# Mutating a nanobody against a FeoA-like domain

The target was a bacterial ferrous iron transporter FeoA-like domain-containing protein.

Target sequence: MLFWPVCVGSSHFRIFNKKEFMIPFATQKLMSLWNLKEKEIAIICGLSENIPDRYRRRLRELGFHVDEKVLCVKRTFAGGPRLYRIGNCVYSLERDIADAIEVRKEIL

Starting nanobody, numbered sequentially along the chain: EVQLVESGGGLVQTGDSLRLSCAASGSSIRFMEMAWFRQAPGKQRELVARVTADGDAKYADFAKVRFTISRDTAKQTVYLQMSSLRPEDTAVYYCAVKKFSTTYWGQGTQVTVSS

Here is the predicted structure of the unmutated complex.
Amino acid sequence: MLFWPVCVGSSHFRIFNKKEFMIPFATQKLMSLWNLKEKEIAIICGLSENIPDRYRRRLRELGFHVDEKVLCVKRTFAGGPRLYRIGNCVYSLERDIADAIEVRKEIL
Amino acid sequence: EVQLVESGGGLVQTGDSLRLSCAASGSSIRFMEMAWFRQAPGKQRELVARVTADGDAKYADFAKVRFTISRDTAKQTVYLQMSSLRPEDTAVYYCAVKKFSTTYWGQGTQVTVSS
Repeated sequence: MLFWPVCVGSSHFRIFNKKEFMIPFATQKLMSLWNLKEKEIAIICGLSENIPDRYRRRLRELGFHVDEKVLCVKRTFAGGPRLYRIGNCVYSLERDIADAIEVRKEIL
Repeated sequence: EVQLVESGGGLVQTGDSLRLSCAASGSSIRFMEMAWFRQAPGKQRELVARVTADGDAKYADFAKVRFTISRDTAKQTVYLQMSSLRPEDTAVYYCAVKKFSTTYWGQGTQVTVSS
């Protein structure tokens, strides 16, 4: 049974029956949202504990919740704001903010 | 993901001052807690000072009076100003950042204080 998703960069599945797995695991790569490549999708794990409360509240209002999908729509040159889609909305985030959002991707 | 490079260490005499720098790359440090640690030969690594994203600093007892941690987010750099150095301050000094659940460490810079 592998239905207990967690926001972790573990290389292991939860194994309820050992004979289900003797194969290499796909692992989840934990990274900041800023590092998500253009056209890639990731799952939000959380916000940095050190982000000021006003930014934290604003991000939650915009839909940056744990387990939400986020798509990097466009990356601009030289560290300018990048565009991210959550649901039907696209947001422009500066590096400082996007570096404070943790996401996960599967490692192939 | 975060790379930290310390600099500014060296050999100094008792009573001297020294400023350590830690340059960060691979991530913005604006909203991250930064810290300095040190490790003398044969001893455990110990906290020297830490500074929050908002600039609040906390110090180990031995460092409260003589050391100052600061940050310059525009330069992606954290500093440790050390004054009135003593031989017992001899150690490798490490910069650290906690990003999410991961702590990243620099390689350290040697500080040696002679009498």

All structures and binding outcomes described here came from computation, not from measurement.

## Variant 1: R30→N

Mutating the nanobody's R30 to asparagine, in CDR1, gave a predicted loss. The arginine had formed a salt bridge with target D96, although it also lay near the positive target R54. Asparagine avoided that repulsion and hydrogen-bonded to D96, but a neutral bond was probably a poor substitute for the charge pair. The starting sequence remained the working design.

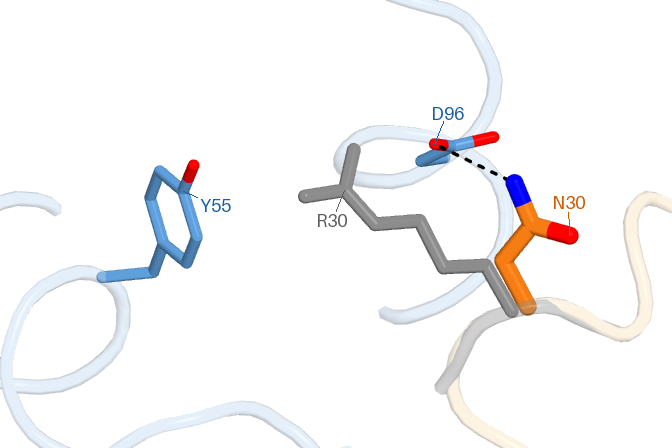
R30→N beside target Y55 and D96, with the old side chain in gray, the new one in orange and target residues in blue. The close-ups each come from a single predicted structure, whose polar contacts are dashed; only those that persist from model to model count as bonds in the text.

## Variant 2: M32→F

M32→F, also in CDR1, was predicted to strengthen binding. Methionine had only grazed target N50 and D99, whereas phenylalanine rested against target S48, D99 and A100. The rigid ring likely covered this surface better than the flexible chain had. Nearby, binder S27 gained a hydrogen bond to target D99, and binder F31 a backbone hydrogen bond to target N50. The mutation was carried forward.

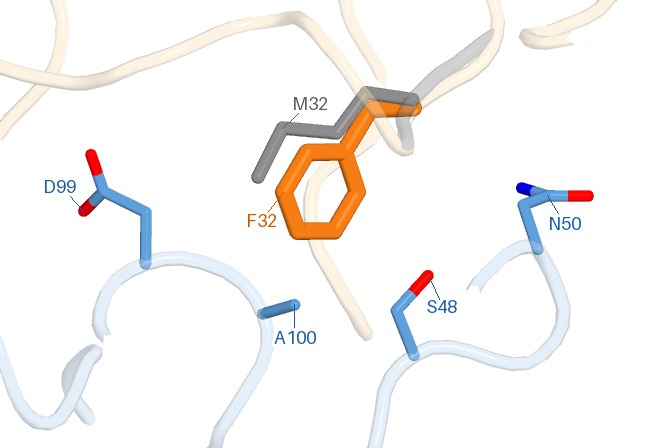
M32→F among target S48, N50, D99 and A100, with the old binder laid onto the new pose.

## Variant 3: S28→T and M34→V

Together, the CDR1 mutations S28→T and M34→V were computed to be favorable. Threonine kept serine's contact with target R95 and its backbone hydrogen bond to target D99, while trading a hydrogen bond to target D96 for one to D99. M34 had brushed target W4, and valine made no lasting contact. Either β-branched residue might have steadied the loop, but their effects could not be separated. Both entered the working design.

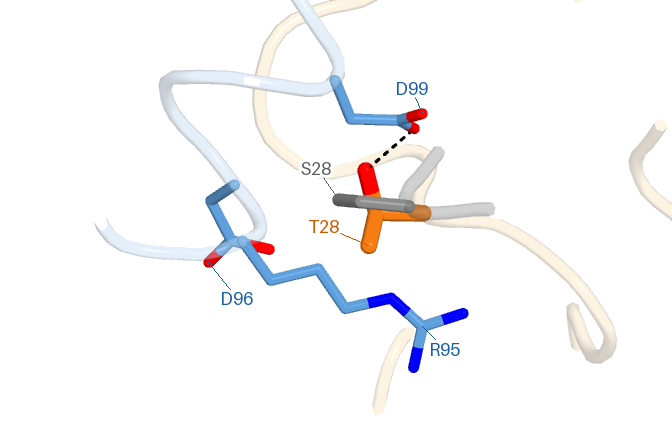
S28→T next to target R95, D96 and D99.

## Variant 4: F31→L and S101→Y

Combining F31→L in CDR1 with S101→Y in CDR3 produced a large predicted loss. F31 had nestled among target I51, P52, Y55, D96, I97 and A100. Leucine lost P52 and A100, along with a backbone hydrogen bond to target S48, and the nanobody shifted. Y101 merely skimmed target V8 and E102, where serine had made no stable contact. Poorer filling of the largely hydrophobic patch was a plausible cause, and neither mutation was kept.

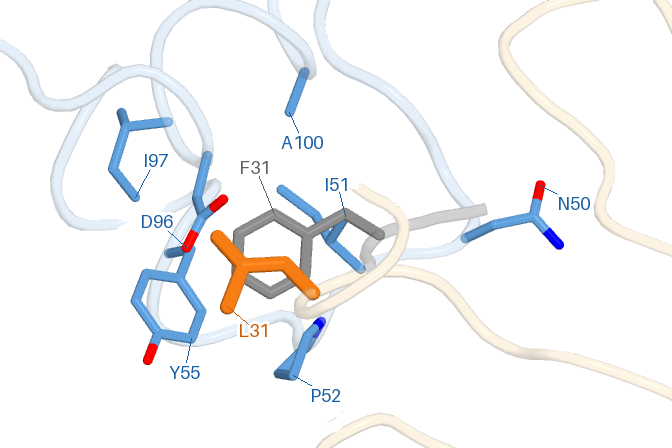
F31→L among target I51, P52, Y55, D96, I97 and A100.

## Variant 5: F32→R

F32→R was predicted to weaken binding greatly. Arginine formed a salt bridge with target D99 and a hydrogen bond to its backbone, but gave up the ring's packing against target S48, D99 and A100. Even beside an acidic residue, covering this surface appeared to matter more than complementing its charge. F32 stayed.

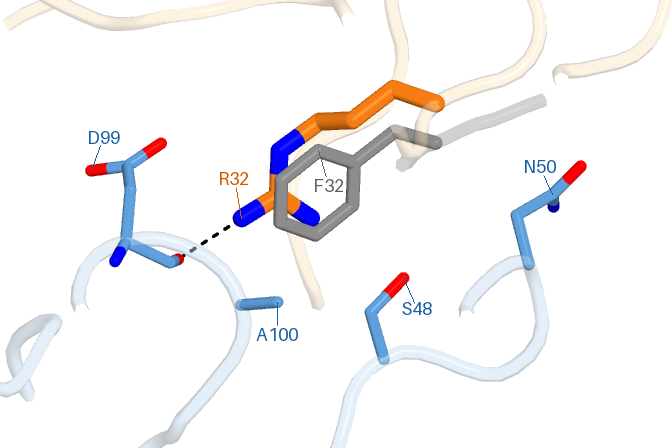
F32→R near target S48, N50, D99 and A100.

## Variant 6: R30→E and F31→G

The pair R30→E and F31→G was predicted to be severely damaging and was discarded. The nanobody could not be placed reliably on the target, so its new contacts were unknown. Glutamate reversed a charge that had paired with target E94 and D96 in the working design, while glycine removed the F31 ring and could have loosened the loop. Either change might have been responsible.

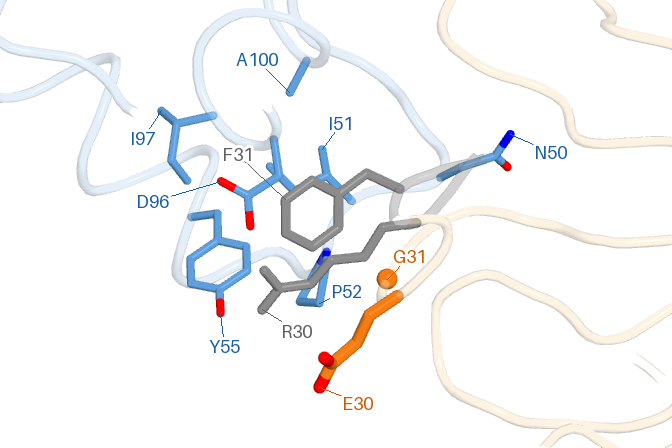
F31→G and R30→E, shown with target I51, P52, Y55, D96, I97 and A100.

## Variant 7: E33→N and T52→D

A large predicted loss followed E33→N in CDR1 and T52→D in CDR2. Both original residues had been in marginal contact with target N50. N33 now hydrogen-bonded to it, while D52 had no consistent partner. Hydrogen bonds from binder S27 to target D99 and from binder A53 to target N50 disappeared. These small changes did not readily explain so large a loss. The working design was unchanged.

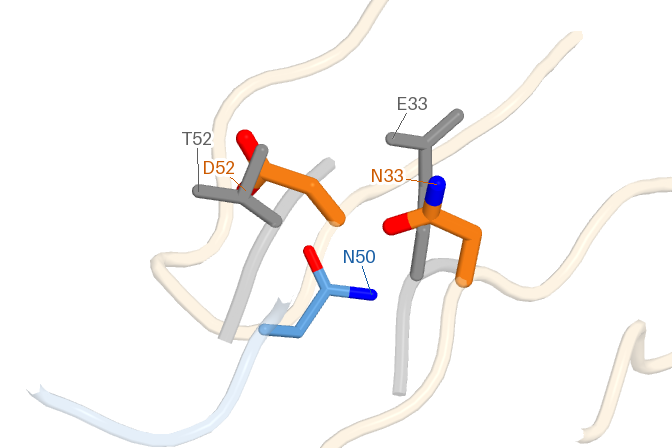
E33→N and T52→D around target N50.

## Variant 8: R30→S

On its own, R30→S was predicted to destabilize the complex strongly. Serine still touched target D96, but could not reproduce arginine's salt bridges to target E94 and D96. The bridge from binder K99 to target D99 was lost too. As with asparagine, the result suggested that this acidic stretch favored a long, positive side chain, and R30 was retained.

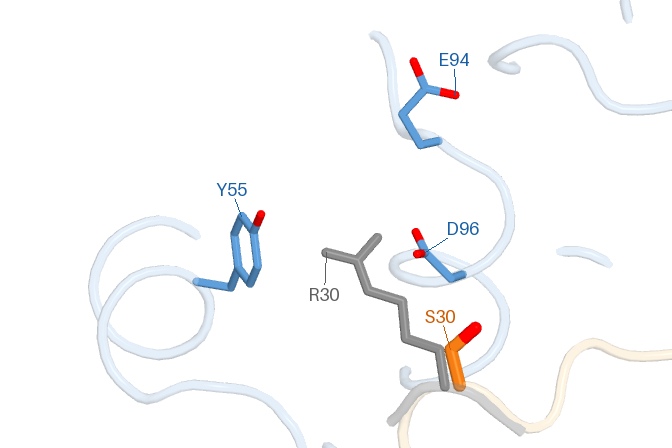
R30→S beside target Y55, E94 and D96.

## Variant 9: T52→H and F100→V

T52→H in CDR2 with F100→V in CDR3 was computed to be unfavorable. Histidine turned a glancing contact with target N50 into packing and a hydrogen bond. Valine kept target S48 and E102 and reached L47, but lost the ring's contacts with target A100 and I101. Binder K99 also lost its salt bridge. The CDR3 losses may have outweighed the added contacts, and the pair was dropped.

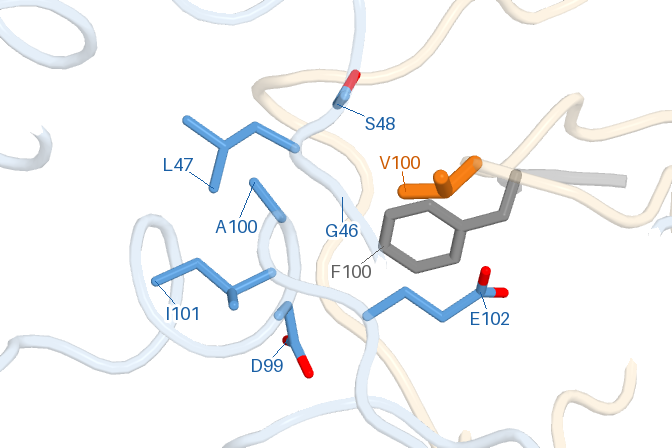
F100→V among target L47, S48, A100, I101 and E102.

## Variant 10: T28→N and T52→P

Introducing T28→N and T52→P was predicted to weaken binding sharply. Asparagine bonded to target D96 in place of threonine's contacts with target R95 and D99, and proline lost the light touch on target N50. The nanobody moved, and its R30 no longer paired with target D96. Either the redirected hydrogen bonding or proline's constraint on CDR2 could have caused the shift. Neither mutation was adopted.

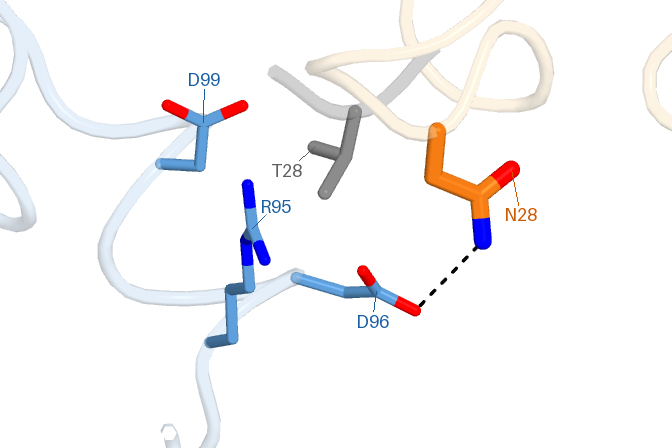
T28→N beside target R95, D96 and D99.

## Variant 11: F32→W and A53→P

F32→W with the CDR2 mutation A53→P was computed to be highly unfavorable. Tryptophan held on to target S48 and A100 but not D99. Proline still lay against target N50, without alanine's backbone hydrogen bond. Binder F31 also lost target Y55 and A100, and binder F100 lost target S48. The bulkier ring may have displaced its neighbors, although proline could have contributed. Both were set aside.

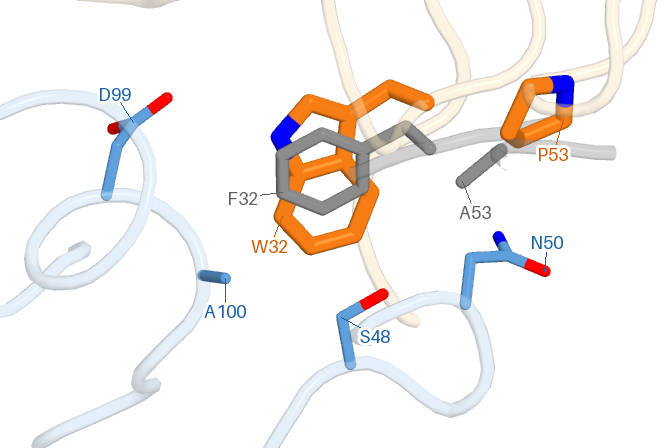
F32→W and A53→P with target S48, N50, D99 and A100.

## Variant 12: S27→G and F32→M

Pairing S27→G in CDR1 with the reversion F32→M led to a large predicted loss. Glycine lacked the hydroxyl of serine and lost its hydrogen bond to target D99. Methionine retained only target A100 from the ring's contacts. This agreed with the earlier preference for phenylalanine, though glycine's share of the loss was unknown. The working design kept S27 and F32.

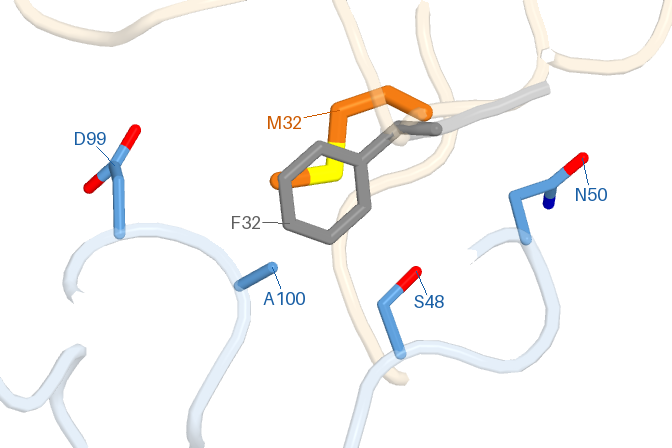
F32→M near target S48, N50, D99 and A100.

## Variant 13: F31→W and F100→W

The double mutation F31→W and F100→W was predicted to destabilize the complex severely. F31 had occupied the patch around target I51, Y55 and I97, and F100 had covered target S48, A100, I101 and E102. No trustworthy binding arrangement emerged for the tryptophans. One or both may have been too large despite remaining aromatic, and the phenylalanines stayed.

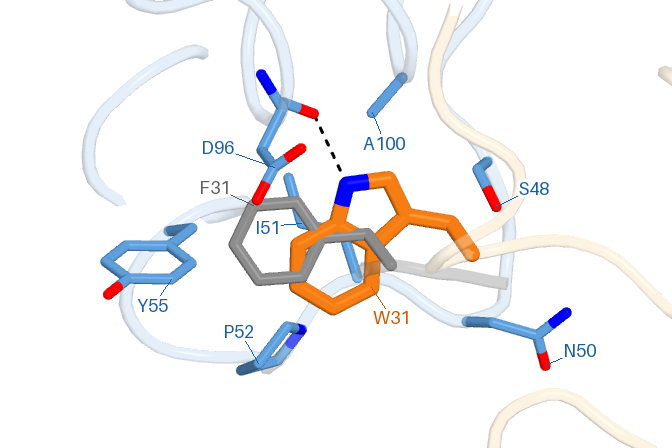
F31→W among target S48, I51, P52, Y55, D96 and A100.

## Variant 14: A53→S and S101→G

A53→S and S101→G were predicted to be tolerated, with essentially no change. Serine preserved alanine's contacts with target N50 and added a hydrogen bond to its backbone. Binder position 101 made no persistent contact before or after. An added hydrogen bond often only repays the cost of displacing water, which may have happened here. The pair was not carried forward.

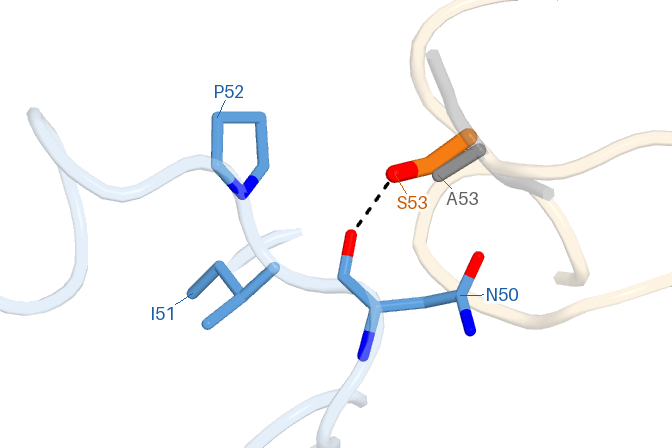
A53→S next to target N50, I51 and P52.

## Variant 15: F31→R and D54→E

F31→R, made together with D54→E in CDR2, was predicted to be very damaging. The modelled complex was too uncertain for contacts to be read. D54 had only brushed target P52, whereas F31 had been deeply engaged. Placing a charge on the ring's mostly nonpolar site therefore seemed the likelier problem, though it was not tested alone. Both mutations were discarded.

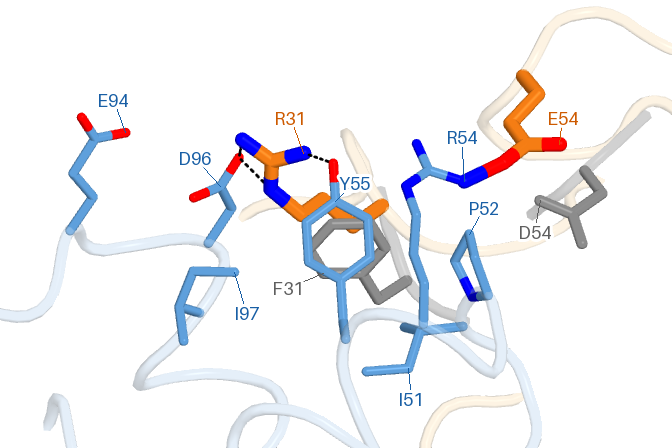
F31→R and D54→E with target I51, P52, R54, Y55, E94, D96 and I97.

## Variant 16: T28→N and R30→S

Combining T28→N with R30→S gave a predicted loss and left the working design as it was. Asparagine again bonded to target D96 instead of D99. Serine lost the salt bridges to target E94 and D96 and only grazed target N50, while binder F31 lost target I51. The penalty was smaller than for R30→S alone, a difference that the contacts did not clearly explain.

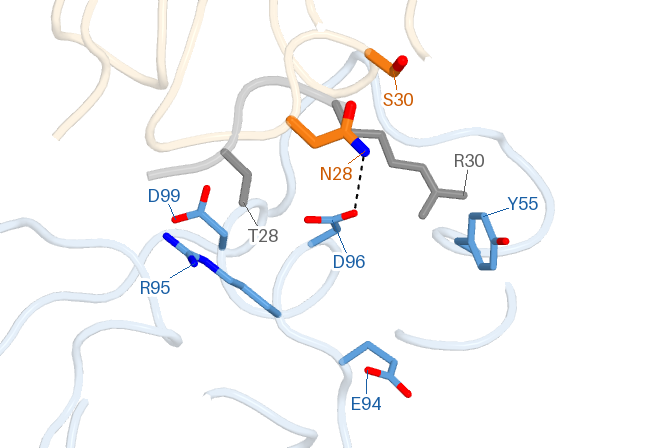
T28→N and R30→S beside target Y55, E94, R95, D96 and D99.

## Variant 17: S27→T and E33→I

The CDR1 mutations S27→T and E33→I were predicted to be advantageous. Threonine preserved the hydrogen bond to target D99, and isoleucine settled against target N50, which glutamate had scarcely reached. Binder T28 gained packing against target D96 and D99, although binder A53 lost its backbone hydrogen bond. Closer packing or the removal of a negative charge near an acidic site may have helped, but neither mutation was tested separately. Both were kept.

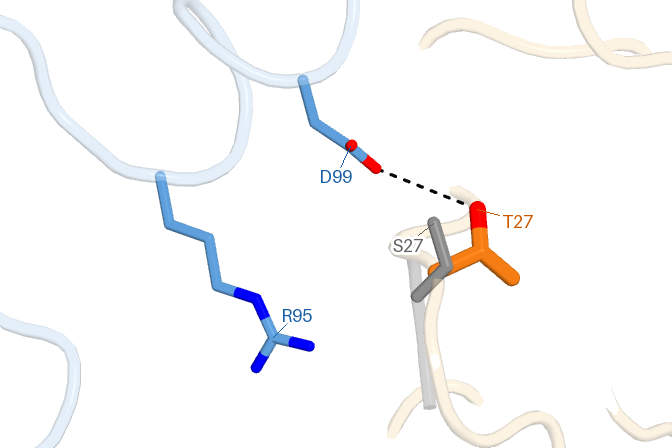
S27→T next to target R95 and D99.

## The final design: S27→T, S28→T, M32→F, E33→I and M34→V

Variant 17 was the best design overall, with a large predicted gain over the start and a confidently modelled interface. All its mutations lay in CDR1.

Final sequence: EVQLVESGGGLVQTGDSLRLSCAASGTTIRFFIVAWFRQAPGKQRELVARVTADGDAKYADFAKVRFTISRDTAKQTVYLQMSSLRPEDTAVYYCAVKKFSTTYWGQGTQVTVSS

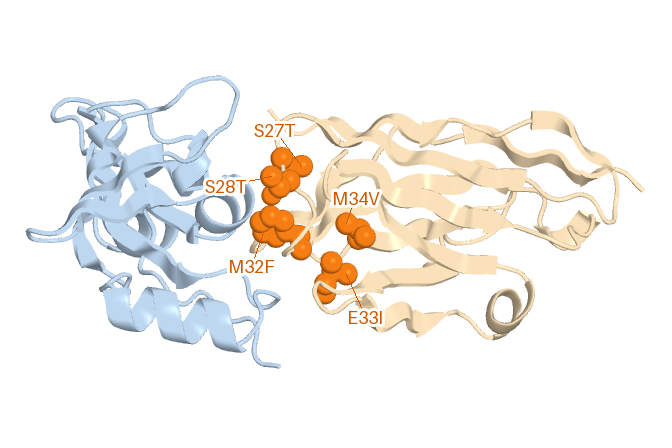
The whole final complex, with the target in pale blue, the binder in pale orange and side chains that differ from the start as orange spheres.

## What this target wanted from a binder

The predictions favored an interface built on phenylalanines. Binder F31 covered the patch around target I51, P52, Y55 and I97, binder F32 lay over target S48, D99 and A100, and binder F100 extended the contact to target S32, I101 and E102. The evidence was cleanest for F32, since the other rings were only mutated in pairs.

Around these rings, the favored side chains complemented the target's acidic residues. Binder R30 paired with target D96, while small hydroxyl-bearing residues at binder positions 27 and 28 hydrogen-bonded to target D99. Binder K99, never mutated, formed a salt bridge to that same aspartate. Nonpolar I33 against target N50, and V34 with no steady contact, were each favored as part of a pair.

The predictions argued against removing the positive charge at binder position 30, and against designs with smaller, larger or charged replacements for the phenylalanines. Prolines in CDR2 were also suspect, though only tried alongside other mutations. New polar contacts were not enough for a predicted gain when they came at the cost of ring packing or the R30 salt bridges.